# A helical minibinder against ribosomal silencing factor RsfS

The starting design is a 79-residue minibinder that lays its first and third helices against ribosomal silencing factor RsfS from Oenococcus.

Target sequence: MESKELLEKIVQIADGKKAENLIALDIRDLSIISDYFLIASADTGRQVQAIAEEIIDQLHKKGISVSHVEGLGEDDWVLLDYGDVVVHLFTTEKRDYYKLEHLWSEAKTVDLSDWITAEF

Starting binder sequence: GAFNRFISWIERKLKRKIAEIFKKQGATPEELELVKRFVSKYVELARRAPDPESALEILRQIARLAGDKHEFLEAARAN

Predicted starting complex, target first:
């Protein structure tokens, strides 16, 4: 599966589970770590955990296994490593504190508009 | 805490990715060990950084060196 197709699936799942302020950074030219970082937030740690679990569950049903997980069940920052796509889920407070997407400010963003539910 | 877990994940991911790339470029087991030690030194510097922004910048620098075995090893030997 292409890394952009995987990103699309994860974005759609996260949006469907009400993740907020989704941003996908294209880091292929900046780092060997992965192709994309997906960063999203929710108001509470419980909501962060629920979004992470939904992503893991839905992708597992499609035969896609997470390679590594940090922070599940215990933290306000959950990391899901799917190889070429790495997902970062924060509470809004922790997102504002760490500013992970600002360090990669030179990265191009992926246009997610076709993959998320339109707002008013 | 959470940031230390992120740093540990980056260390493991970088070591795996760099080893994979350099092995395809013909790196010896000895060269791969030098690379792993170099990554560990940068991660140690990142753990001692005064704030997350500084730590992330250090990690970004080491992540950018990948792709050319000779350039990376030259940097590792210089340090």
């Amino acid at each position: 599966m292409e890394s952009k197709e995987l990103l699309e699936k994860i974005v759609q799942i996260a949006d469907g589970k009400k993740a907020e302020n989704l941003i996908a950074l294209d880091i292929r030219d900046l780092s060997i770590i992965s192709d994309y970082f997906l960063i999203a937030s929710a108001d509470t740690g419980r909501q962060v955990q629920a979004i992470a679990e939904e992503i893991i569950d839905q992708l597992h049903k499609k035969g896609i296994s997470v390679s590594h997980v940090e922070g599940l069940g215990e933290d306000d920052w959950v990391l899901l490593d799917y190889g070429d796509v790495v997902v970062h889920l924060f509470t809004t407070e922790k997102r504002d504190y760490y500013k992970l997407e600002h360090l990669w400010s030179e990265a191009k963003t992926v246009d997610l508009s076709d993959w998320i539910t339109a707002e008013f | 805490g959470a940031f230390n877990r992120f740093i540990s994940w980056i260390e493991r991911k970088l070591k795996r990715k760099i080893a994979e790339i350099f092995k395809k470029q013909g790196a010896t087991p000895e060269e791969l060990e030098l690379v792993k030690r170099f990554v560990s030194k940068y991660v140690e510097l990142a753990r001692r950084a005064p704030d997350p922004e500084s730590a992330l910048e250090i990690l970004r620098q080491i992540a950018r060196l990948a792709g050319d075995k000779h350039e990376f090893l030259e940097a590792a030997r210089a340090n």

On binder helix 1, Phe3, Phe6 and Trp9 cover a largely hydrophobic target surface that includes Ile33, Trp77, Leu79 and Tyr98. Beside them, binder Arg5, Arg12 and Lys13 form salt bridges with the target's acidic side chains. Helix 3 brings binder Leu56, Arg60 and Ala63 against the target's loops.

All structures and binding outcomes here come from computation, not measurement. Each variant is compared with its parent, the best design up to that point.

## 1. Q25E and L56Y

If Q25E and L56Y are tested together, the variant should come out behind the parent. Binder position 25, in helix 1, has no lasting target contact as either residue. Binder Leu56 rests on target Leu100 and Leu103, whereas the tyrosine finds no stable partner. The binder also shifts, and its Pro52 leaves target Tyr97 and Tyr98. This rearrangement may explain the loss, but cannot be assigned to either edit alone. Neither is kept.

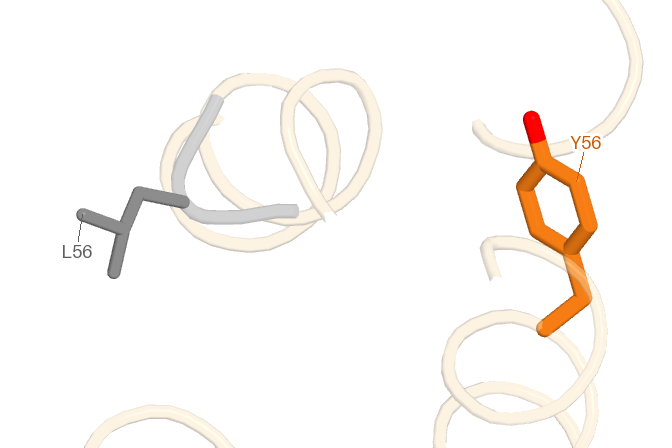
L56Y, with the old binder laid onto the new pose, the old side chain gray and the new one orange; target residues, blue in other close-ups, are too distant to be drawn. These views use one predicted model apiece and draw its polar contacts as dashes; the text counts only contacts that most of the models share.

## 2. A63L

In the A63L variant, the predicted interaction with the target is greatly strengthened. The helix 3 alanine reaches only target Ile33. Leucine spans target Ile33, Leu103 and Trp104, and its backbone forms a hydrogen bond to target Ser31. Nearby, binder Arg64 gains contact with target Trp104 and a hydrogen bond to the Leu103 backbone. The larger side chain probably fills a hydrophobic space between the target's loops that a methyl group leaves open. This variant becomes the parent.

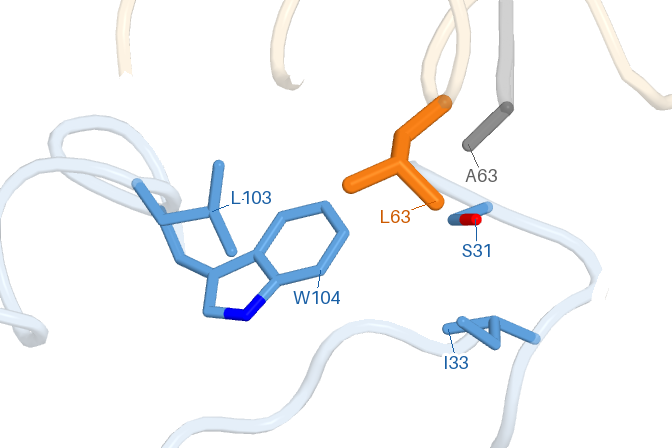
A63L with target Ser31, Ile33, Leu103 and Trp104.

## 3. A66G

The forecast for A66G is little change in affinity. The alanine, in a binder loop, leans on target Ile32, which glycine only grazes. Binder Lys13 also loses its hydrogen bond to the backbone of target Ile33. Neither contact appears to contribute much, and the parent stays.

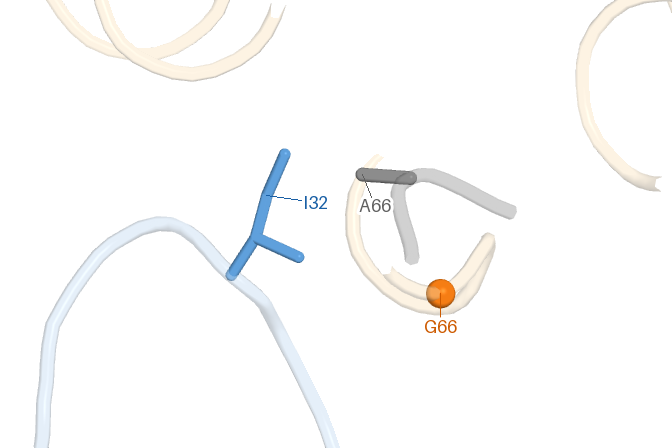
A66G beside target Ile32.

## 4. F6V

Put to the test, F6V should trail the parent. The helix 1 phenylalanine lies against target Trp77, His88 and Leu100. Valine keeps Trp77 and meets Leu79, but falls short of His88 and Leu100. Binder Trp9 also loses target Phe37. A short, branched side chain probably cannot cover this broad patch as an aromatic ring does, and valine is less suited to a helix. Phe6 is retained.

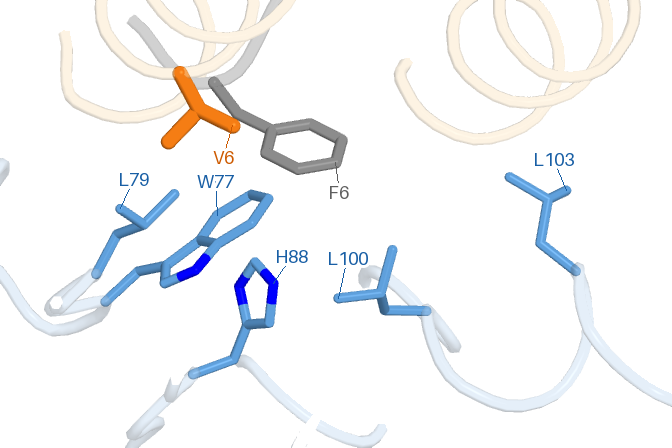
F6V with target Trp77, Leu79, His88, Leu100 and Leu103.

## 5. R60N and R64L

With R60N and R64L, the modelled interaction is weakened. Both helix 3 arginines form salt bridges with target Glu106, and neither replacement can. Binder Asn60 still touches target Leu103. Binder Leu64 keeps target Leu30, but gives up Trp104 and the hydrogen bond to the Leu103 backbone. Lost charge pairing is a plausible cause, although the edits are not separated here. Both are dropped.

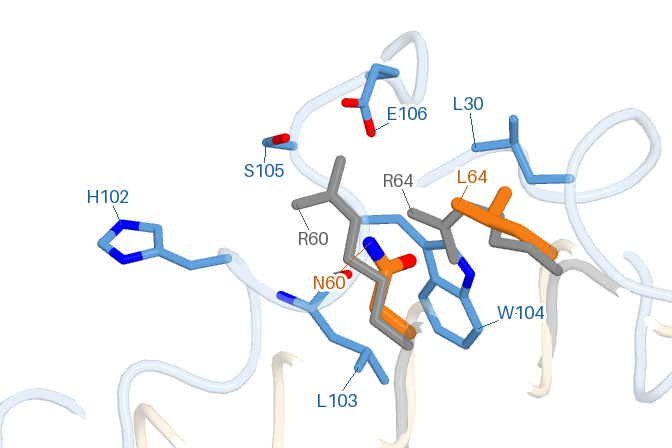
R60N and R64L with target Leu30 and the stretch from His102 to Glu106.

## 6. A2M and K13I

A2M with K13I carries a predicted loss of affinity. At the start of helix 1, methionine extends alanine's contact with target Trp77 to Glu70, Gly71, Asp75 and Leu79. Further along, binder Lys13 has a salt bridge to target Asp81 and hydrogen bonds to the backbones of Ile33 and Gly83, while isoleucine keeps only nonpolar contact with Ile33. The added surface apparently fails to make up for these polar interactions. The parent is unchanged.

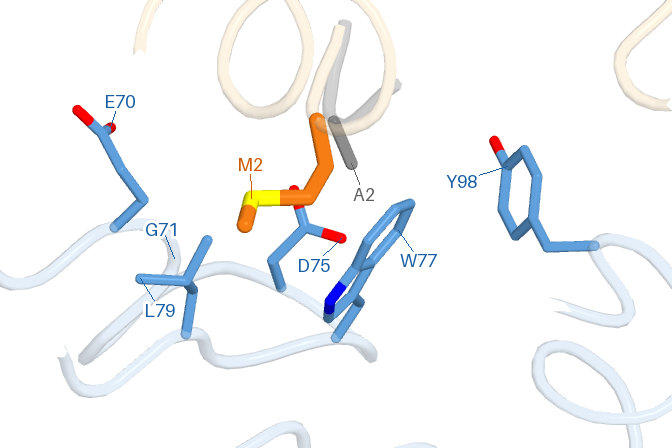
A2M with target Glu70, Gly71, Asp75, Trp77, Leu79 and Tyr98.

## 7. P52Y

If P52Y is tested, it should come out level with the parent. The helix 3 proline sits against target Tyr97 and Tyr98. Tyrosine keeps Tyr98 and hydrogen-bonds to its backbone, but leaves Tyr97. Other contacts are traded too: binder Phe6 gains target Leu103, while binder Leu56 loses target Leu100. Gains and losses seem to cancel, and the edit is not carried forward.

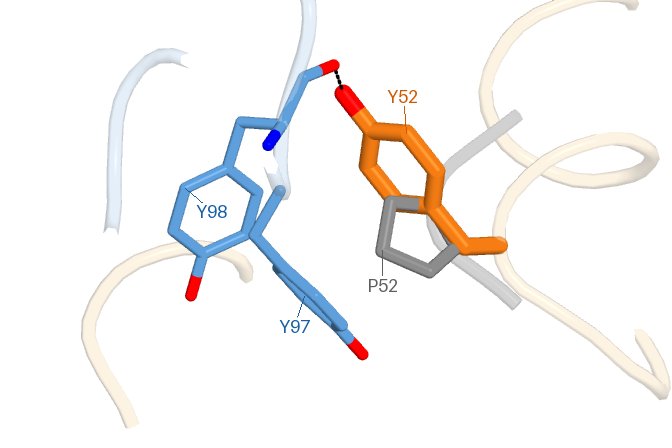
P52Y with target Tyr97 and Tyr98.

## 8. K13Q

In the K13Q variant, the computed interaction is weakened. Glutamine still lies along target Ile33, but makes neither the salt bridge to Asp81 nor the hydrogen bonds to the Ile33 and Gly83 backbones. This edit isolates binder position 13 and suggests that polarity alone is insufficient there. Lysine's reach and positive charge probably suit a site lined by a carboxylate and backbone carbonyls. Lys13 stays.

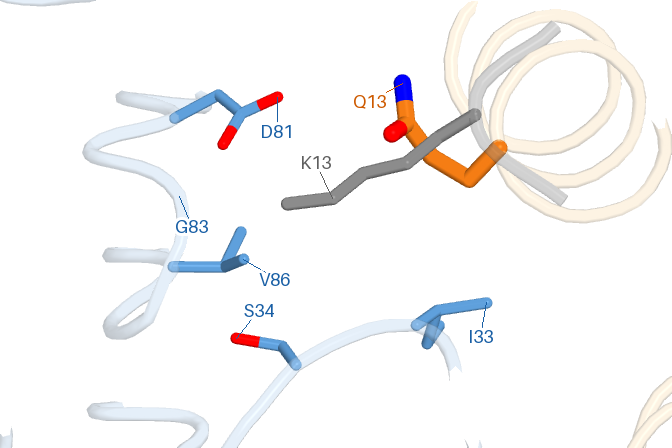
K13Q with target Ile33, Ser34, Asp81, Gly83 and Val86.

## 9. R5S

R5S is expected to make little difference to affinity. The helix 1 arginine forms salt bridges with target Glu70 and Asp75, whereas serine merely touches Glu70. Salt bridges open to water often repay little more than the cost of desolvating their charges, which may be the case here. The parent is kept.

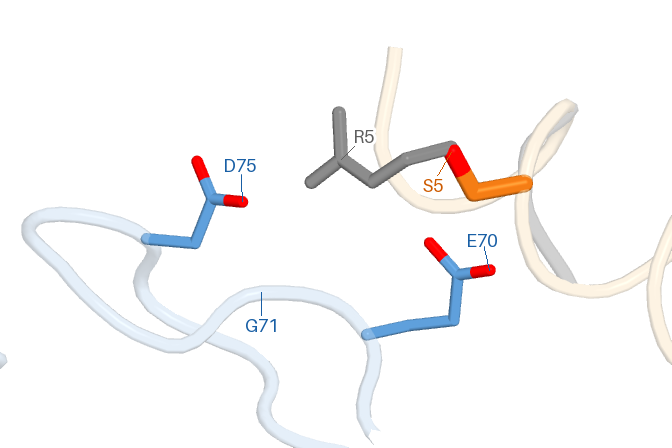
R5S with target Glu70, Gly71 and Asp75.

## 10. P52R

A test of P52R should place it alongside the parent. Arginine preserves proline's contacts with target Tyr97 and Tyr98 and adds a hydrogen bond to the Tyr97 backbone. As with tyrosine at this position, binder Leu56 loses target Leu100. The site seems to accept quite different side chains without favoring any of them, and Pro52 remains.

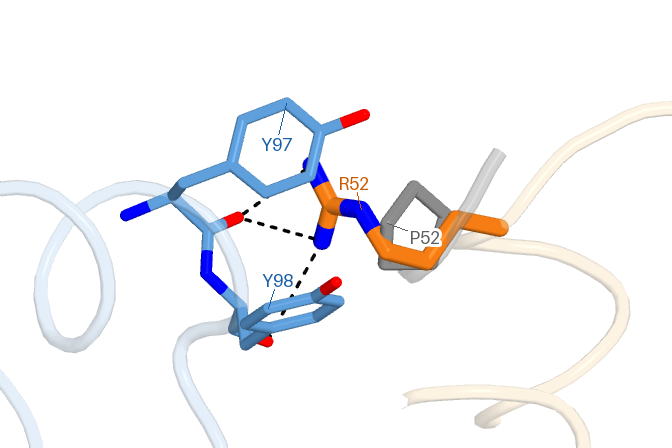
P52R with target Tyr97 and Tyr98.

## 11. L56Y and F72W

With L56Y and F72W, the predicted interaction is strengthened. Binder Tyr56 keeps leucine's contacts with target Leu100 and Leu103, adds His102 and hydrogen-bonds to the Tyr98 backbone. In helix 4, where Phe72 has no lasting target contact, tryptophan reaches target Ile32. Binder Glu53 also gains a hydrogen bond to target His102, although binder Arg60 loses its salt bridge to target Glu106.

Either edit, or both, may supply the gain. The same tyrosine finds no partner in variant 1, with a different parent and companion edit, so its fit appears to depend on its surroundings. Both edits join A63L in the new parent.

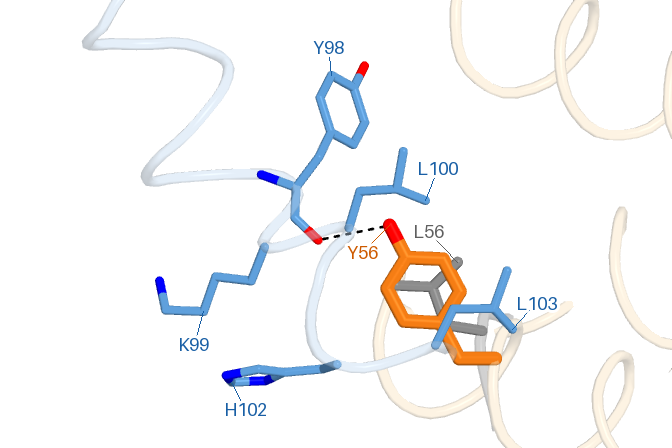
L56Y with target Tyr98, Lys99, Leu100, His102 and Leu103.

## 12. A2P and I10V

The forecast for A2P with I10V is roughly unchanged affinity. Proline touches target Trp77 as alanine does, and the first turn of a helix generally tolerates its ring. Valine, shorter than binder Ile10, only brushes the target Ile33 on which the isoleucine rests. That contact seems to be a minor one. Neither edit is adopted.

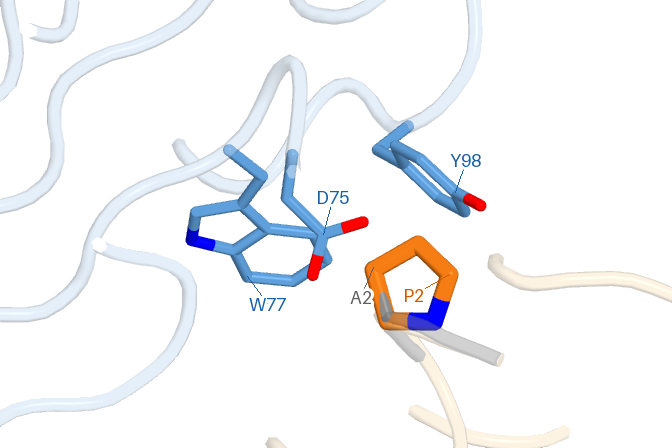
A2P with target Asp75, Trp77 and Tyr98.

## 13. K13Y

If K13Y is tested, it should fall far behind the parent. Tyrosine maintains contact with target Ile33, but loses the Asp81 salt bridge and the hydrogen bonds to the Ile33 and Gly83 backbones. Binder Ile21 also parts from target Ile32. A bulky, neutral ring is probably a poor substitute for a flexible chain tipped with a positive charge. Lys13 is again retained.

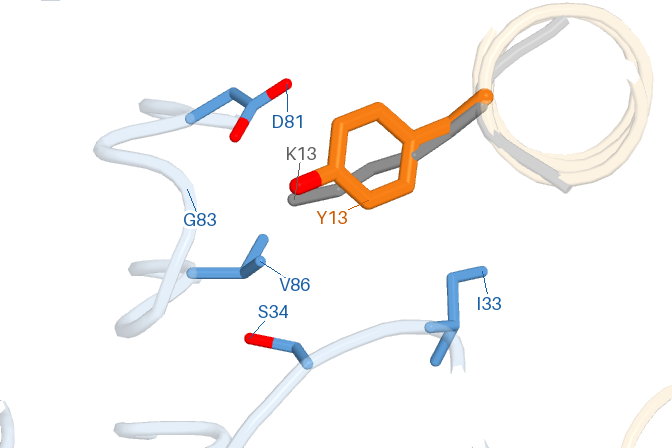
K13Y with target Ile33, Ser34, Asp81, Gly83 and Val86.

## 14. I21N and R60L

In the variant with I21N and R60L, the modelled interaction is preserved. Asparagine loses most of the contact that Ile21, in binder helix 1, makes with target Ile32. At binder position 60, hydrogen bonds to the backbones of target His102 and Leu103 give way to nonpolar contact with Trp104. The new contact may offset the losses, or all may be small. The parent stands.

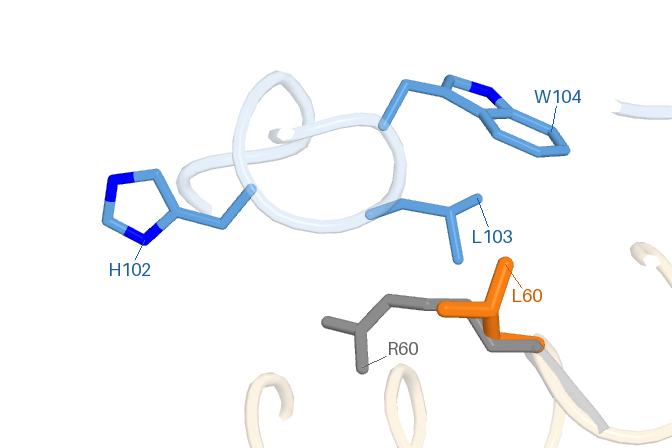
R60L with target His102, Leu103 and Trp104.

## 15. R5F and K13L

R5F with K13L is predicted to lower affinity. Binder Phe5 exchanges arginine's salt bridges for broad contact with target Glu70, Gly71, Asp75, Trp77 and Leu79. Binder Leu13 touches target Ile33 but makes none of lysine's polar interactions. Because serine is tolerated at position 5, while single replacements of Lys13 fare worse, K13L is the likelier cause. Both edits are set aside.

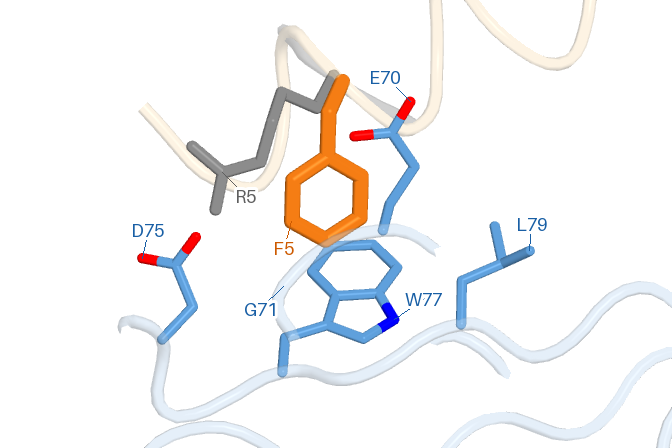
R5F with target Glu70, Gly71, Asp75, Trp77 and Leu79.

## 16. F6A and Y56N

Tested together, F6A and Y56N should come out far behind the parent. Binder Ala6 keeps target Trp77 but loses His88, Leu100 and Leu103. Binder Asn56 retains the hydrogen bond to the target Tyr98 backbone, yet no longer covers Leu100, His102 or Leu103. Binder Glu53 also loses target His102. The share of each edit is unknown, but the surviving hydrogen bond apparently cannot stand in for the surface buried by the rings. Neither edit is kept.

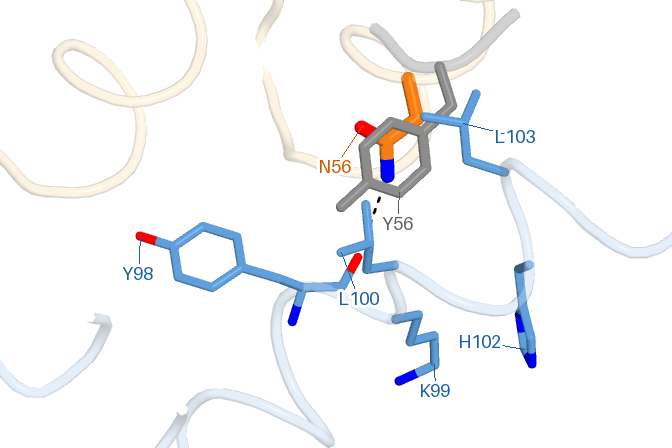
Y56N with target Tyr98, Lys99, Leu100, His102 and Leu103.

## The final design and what RsfS favors

The best design is variant 11, which carries L56Y, A63L and F72W. It is predicted to bind far better than the starting design, and its interface is modelled with confidence.

Final binder sequence: GAFNRFISWIERKLKRKIAEIFKKQGATPEELELVKRFVSKYVELARRAPDPESAYEILRQILRLAGDKHEWLEAARAN

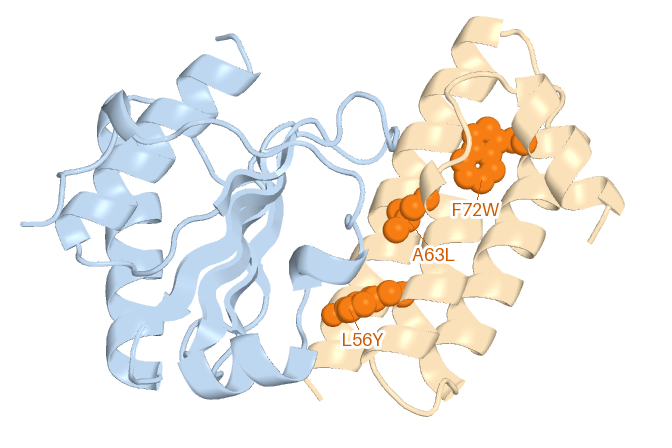
The final complex, with the target pale blue, the binder pale orange and the side chains that differ from the start shown as orange spheres.

The predictions favor a binder with large hydrophobic side chains at the center of the interface. Position 6 prefers phenylalanine to valine over target Trp77, His88 and Leu100. Position 63 strongly prefers leucine to alanine between target Ile33, Leu103 and Trp104. Binder Tyr56 and Trp72 are favored as a pair in a design that already has Leu63. Binder Trp9 makes extensive contacts too, although no variant tests it.

Among polar contacts, the clearest preference is for lysine at binder position 13, facing target Asp81 and the nearby backbone. Keeping an arginine near target Glu106 also appears useful. Binder positions 2, 5, 10, 21, 52 and 66 each tolerate some change, as does position 60 in a variant that retains Arg64.

The predictions argue against neutral replacements for Lys13, against removing Arg60 and Arg64 together, and against shrinking Phe6, whether alone or along with Tyr56. Extra contact near the start of helix 1 is not expected to compensate for losing the lysine.